A leucine closes the chain of the target, a glutaredoxin from Anaerococcus, and this terminal residue lies between a hydrophobic patch and a strand bearing two glutamates. The binder directed at this surface is a nanobody of 125 residues.

Target sequence: MIEIFVSKLCPDCTEIIENYNNDSKNFQGCEIIDITDSMINLKRFLAYRDNFNAFEEKIKTNQVGIPVKITDKKEVEFL

Starting nanobody: EVQLLESGGGLVQPGGSLRLSCAASGFNFVNYSMSWVRQAPGKGPEWVSGIKSFTDKTYYARSVKGRFTISRDNSKNTLYLQMNSLRAEDTAVYYCARTVGYLEGGEYKARIEYRGQGTLVTVSS

All structures and effects described here are computed predictions, with no binding measurements behind them. Residues are numbered sequentially along each chain, not by an antibody scheme. Each variant is made from and compared with the reference, the best design so far.

The first variant combines N28→T and N31→H in CDR1, and its predicted engagement of the target intensifies. Both asparagines donate hydrogen bonds to the backbone of target Q28. T28 makes no steady contact, while H31 bonds to the backbone of target N26, keeps the contacts with I2 and K69, and also lies against C30. The broader ring may cover this surface better, although the two substitutions are not tested separately. Both carry forward.

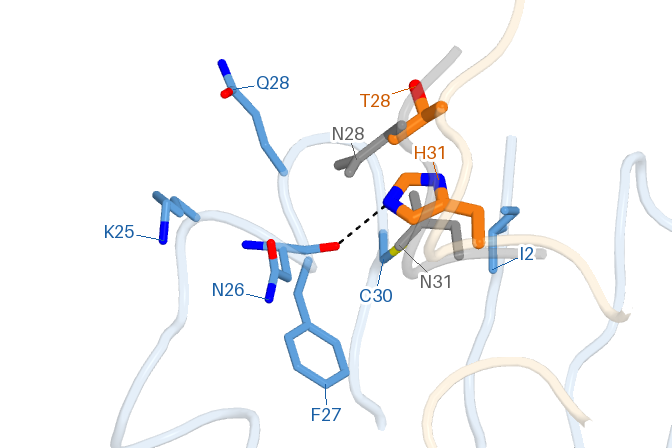
N31→H and N28→T near target I2, N26, Q28 and C30, with old side chains gray, new ones orange and target residues blue. Each close-up shows one of several predicted models, with close polar atoms joined by dashes; some don't hold up in repeat predictions, and the text doesn't count them.

Once V30→S, S53→A and T99→V are introduced, one in each CDR, the nanobody is predicted to bind more tightly. S30 rests against target N26 as valine does, but adds a hydrogen bond to its backbone, and binder H31 switches its bond to target Q28. Framework N74 also reaches target N26. A53 gives up a hydrogen bond to target K69, and position 99 only grazes target E77 either way. This variant becomes the reference.

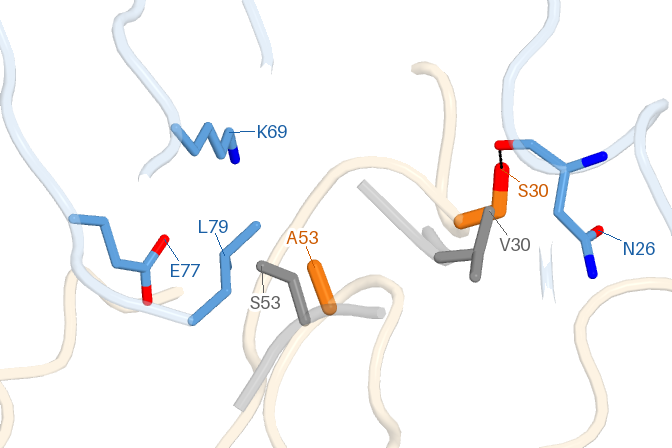
V30→S and S53→A with target N26, K69, E77 and L79.

Judged against the reference, the variant with H31→Y and K52→R has a far looser predicted hold. Y31 keeps the histidine's partners, while R52 in CDR2 shifts a backbone hydrogen bond from target F78 to L79. Binder F54 loses contact with that leucine. The larger side chains may crowd the interface, but these modest changes do not explain so large a loss.

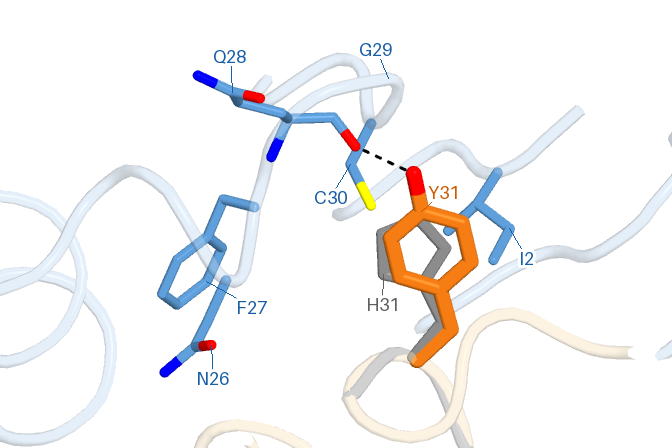
H31→Y beside target I2, Q28 and C30.

Modelled engagement wanes with K57→Y in CDR2. The lysine only brushes target E15 and L79, the tyrosine finds no steady partner, and binder T55 loses contact with target L79. A positive charge near E15 and the target's C-terminus may be useful even at a distance.

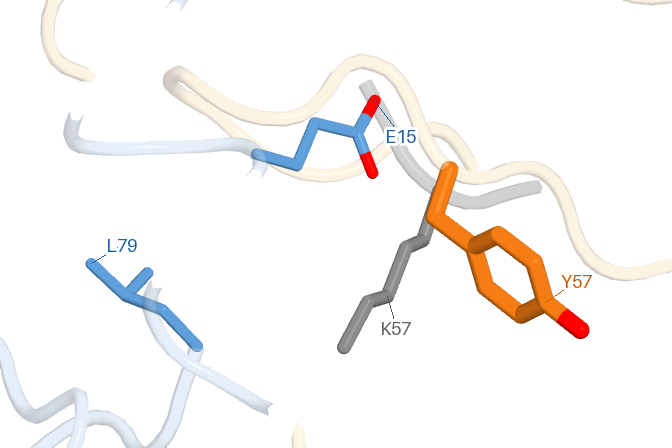
K57→Y near target E15 and L79.

With A53→P in CDR2, the nanobody becomes a tighter binder in the model. Alanine scarcely reaches target L79, whereas the proline ring sits against it and may also stiffen the loop. Binder T55 trades target L79 for E15, and binder N74 gains a hydrogen bond to target N26. These gains apparently outweigh lost contacts from binder K52 and F54 to target F78 and K69, respectively. P53 joins the reference.

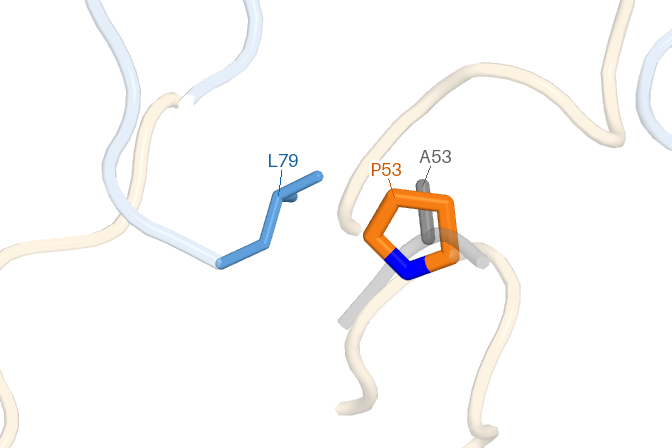
A53→P beside target L79.

Against this new reference, the predicted hold of the variant with S30→L and E113→N is looser. Leucine still touches target N26 but cannot hydrogen-bond through its side chain, and binder N74 loses N26 altogether. In CDR3, N113 removes a negative charge close to target E75, yet any relief of repulsion is too small to rescue the pair.

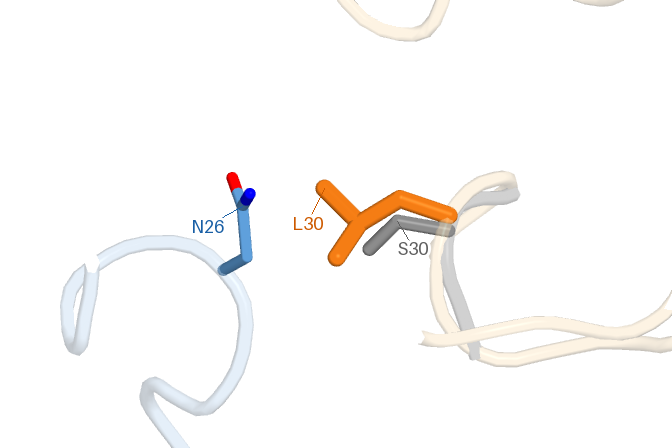
S30→L beside target N26.

Computed engagement by the V99→T variant persists essentially unchanged. These similarly shaped residues both make only glancing contact with target E77. This suggests that the earlier triple substitution owes its gain to positions 30 and 53, singly or together. The reference keeps V99.

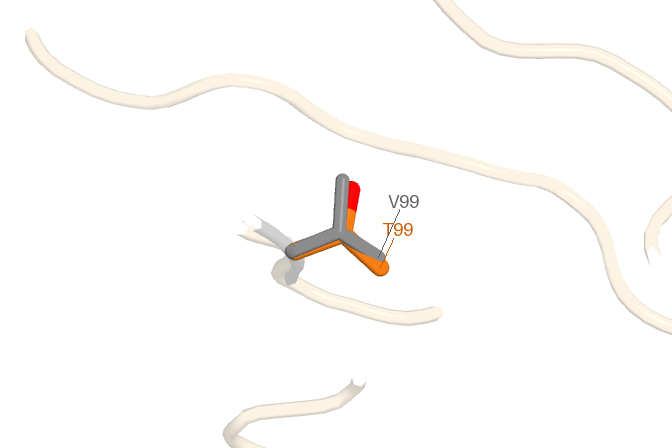
V99→T, with no target residue near enough to draw.

Once S30→G is introduced, weaker binding is expected. Glycine has no hydroxyl to offer the backbone of target N26 and hardly meets that residue, while binder N74 no longer lies against it. Added flexibility in CDR1 may contribute.

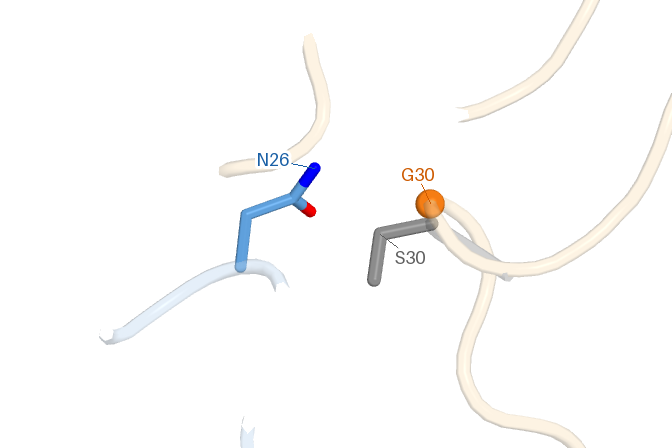
S30→G beside target N26.

The F54→R variant's predicted hold is far looser than that of the reference. From CDR2, the phenylalanine ring nestles among target I4, F27, C30 and L79, and its backbone bonds to target N19. With arginine, the model cannot place the nanobody reliably. The likely reason is that this hydrophobic patch loses a well-fitting ring and is offered a charge.

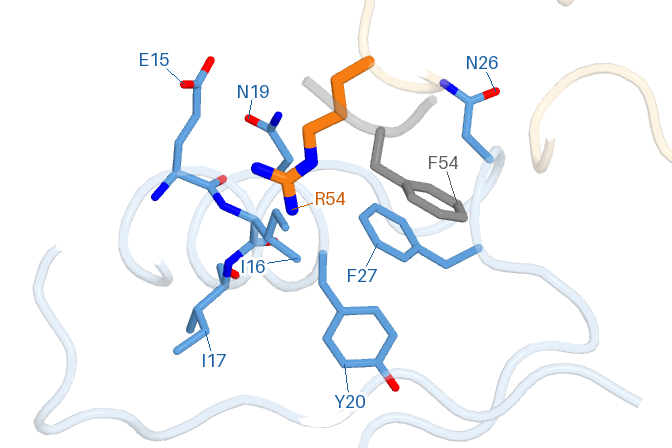
F54→R laid onto the reference pose, near target I16, N19 and F27.

Predicted engagement falls sharply with Y32→R and F54→V, and again no dependable binding geometry emerges. Y32 in CDR1 only skims target I2, K69 and T71. Valine is hydrophobic but probably too short to replace the ring at 54, although R32 may share the blame.

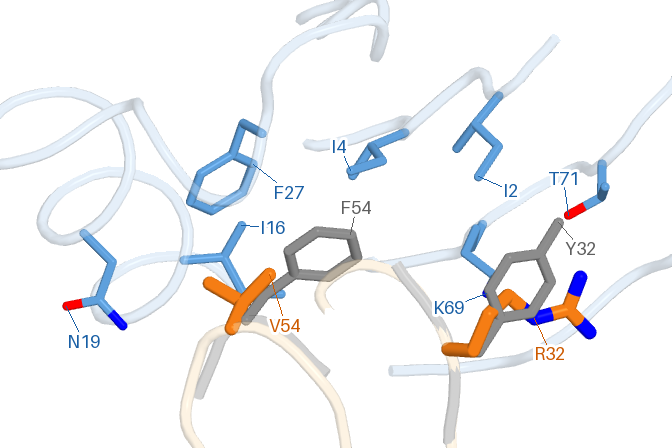
F54→V and Y32→R laid onto the reference pose, near target I2, I4, F27 and K69.

With S30→N, the nanobody becomes a weaker binder in the model. Asparagine hydrogen-bonds to both the backbone and the side chain of target N26, but binder N74 loses that residue and binder H31 loses its bond to target Q28. Serine seems to suit the position because it makes its bond while leaving room for its neighbors.

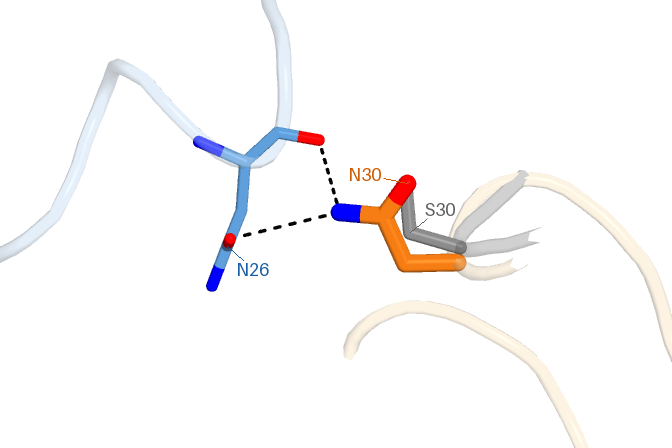
S30→N beside target N26.

Relative to the reference, S33→E in CDR1 gives a far looser computed hold. Serine donates a hydrogen bond to target E77, whereas glutamate has no steady partner and presumably repels it. The backbone of binder G101 also loses its bond to E77, and binder K52 moves from target L79 to F78.

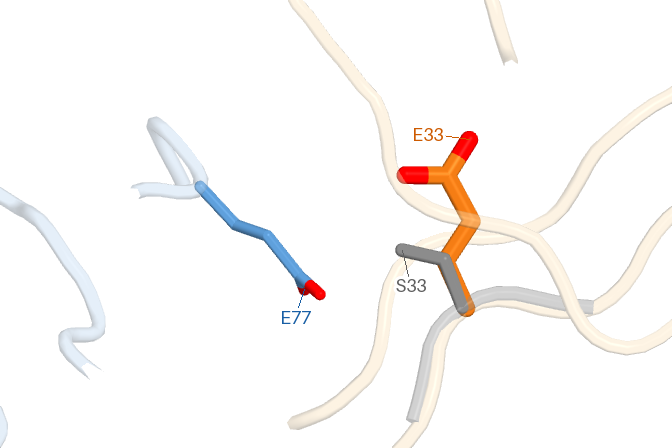
S33→E near target E77.

Engagement by the variant with S30→R and H31→L is predicted to wane greatly. R30 exchanges target N26 for a salt bridge with D23 and contact with F27. L31 keeps hydrophobic contact with target I2 and C30 but cannot reproduce the histidine's bond to the Q28 backbone. The new contacts appear to be poor compensation for the hydrogen bonds lost.

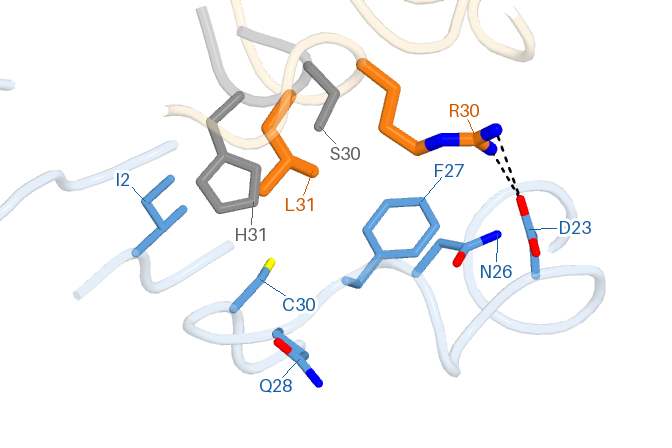
H31→L and S30→R with target I2, D23, N26, F27 and Q28.

Once Y32→H and V100→Y are introduced, much weaker binding is expected. H32 remains peripheral, just reaching target K69. In CDR3, V100 lies across target E75 and E77, while Y100 leaves E75 and bonds to the backbone of target V76. The salt bridge from binder R111 to target E75 disappears, perhaps displaced by the ring.

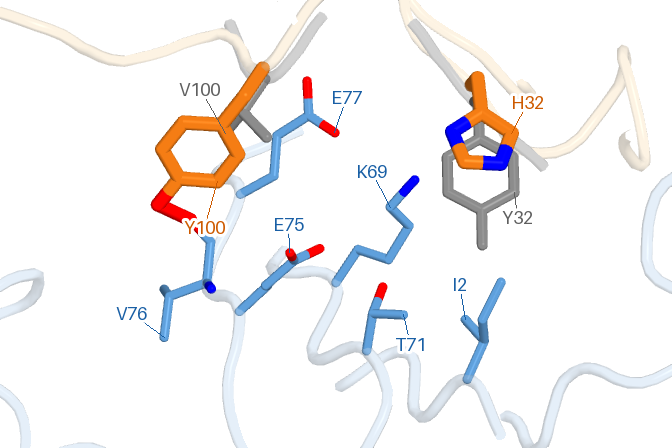
V100→Y and Y32→H with target K69, E75, V76 and E77.

Judged against the reference, the V100→K variant's modelled hold is looser. Lysine forms a salt bridge with target E75, but binder R111 loses its own, and the valine's contact with target E77 is gone. One ion pair merely replaces another, so compact valine may be the better neighbor for R111.

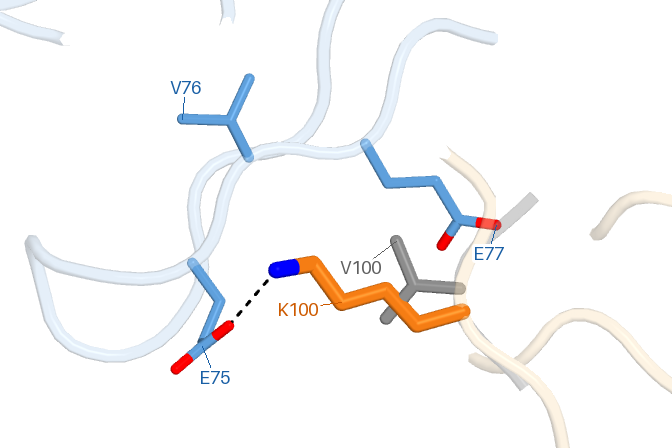
V100→K beside target E75, V76 and E77.

Predicted engagement drops steeply with T55→Y and R111→E. Y55 retains the threonine's contacts with target E15 and I16 and adds packing and a hydrogen bond at L79. However, E111 puts a like charge in place of the CDR3 salt bridge to target E75, and binder D56 approaches the similarly acidic target E15. Unfavorable electrostatics is a plausible cause, though neither substitution is isolated.

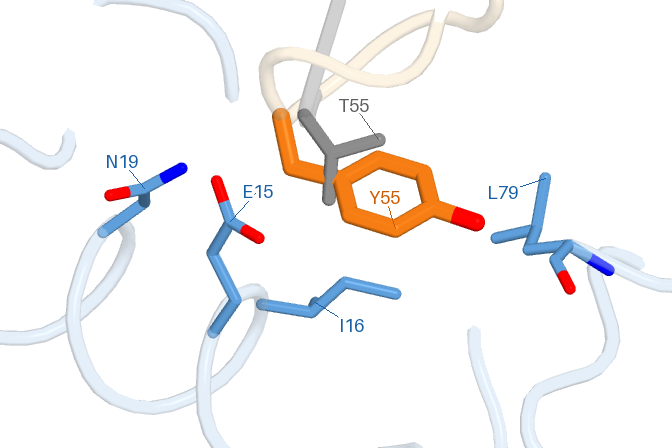
T55→Y with target E15, I16, N19 and L79.

With S33→R, K52→E and G101→I, the nanobody is predicted to bind far more weakly, and its placement becomes uncertain. In the reference, S33 and the G101 backbone bond to target E77, while K52 bonds to the backbone of target L79. Bulk at the two small positions and a negative charge near the target's C-terminus could each be disruptive.

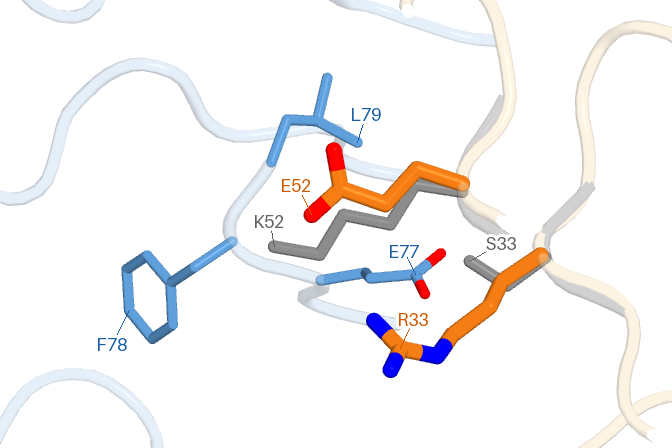
K52→E and S33→R laid onto the reference pose, near target E77, F78 and L79.

The variant with S30→Q, H31→L and S33→N has a far looser computed hold than the reference. Q30 and N33 preserve hydrogen bonds to target N26 and E77, but L31 lacks the bond to target Q28, and binder K52 and P53 both lose target L79. Larger polar residues may keep their own partners while shifting CDR2 out of place.

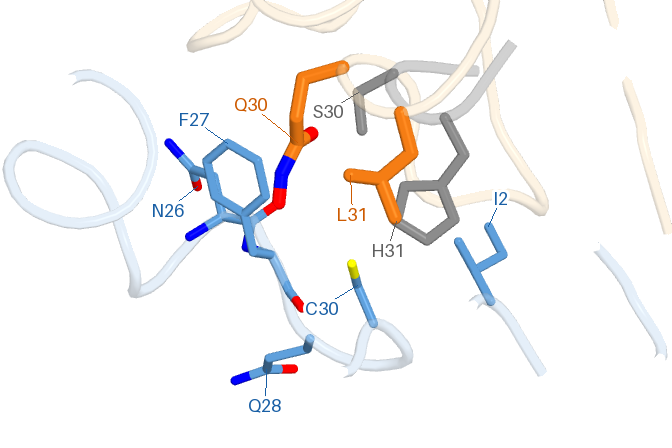
H31→L and S30→Q with target I2, N26, F27 and Q28.

The best design of the series carries N28→T, V30→S, N31→H, S53→P and T99→V. Its interface is modelled with confidence, and it is predicted to bind far better than the starting nanobody.

Final nanobody: EVQLLESGGGLVQPGGSLRLSCAASGFTFSHYSMSWVRQAPGKGPEWVSGIKPFTDKTYYARSVKGRFTISRDNSKNTLYLQMNSLRAEDTAVYYCARVVGYLEGGEYKARIEYRGQGTLVTVSS

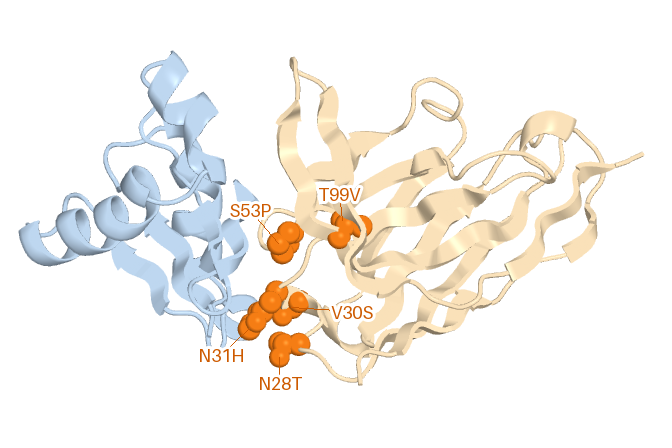
The final complex, with the target pale blue, the binder pale orange and side chains that differ from the start as orange spheres.

For this target, the predictions favor a binder with phenylalanine at 54 on the hydrophobic patch, supported by lysine at 52 and proline at 53 against target L79, with lysine retained at 57. In CDR1 they favor serine at 30 and histidine at 31, which bond to the target backbone at N26 and Q28 while framework N74 also meets N26. Along the acidic strand, they favor small residues, binder S33 and G101, at target E77, and compact V100 beside the salt bridge from binder R111 to target E75. They disfavor a charge in the hydrophobic patch, acidic residues facing the target's glutamates, and larger side chains that gain a contact at a neighbor's expense.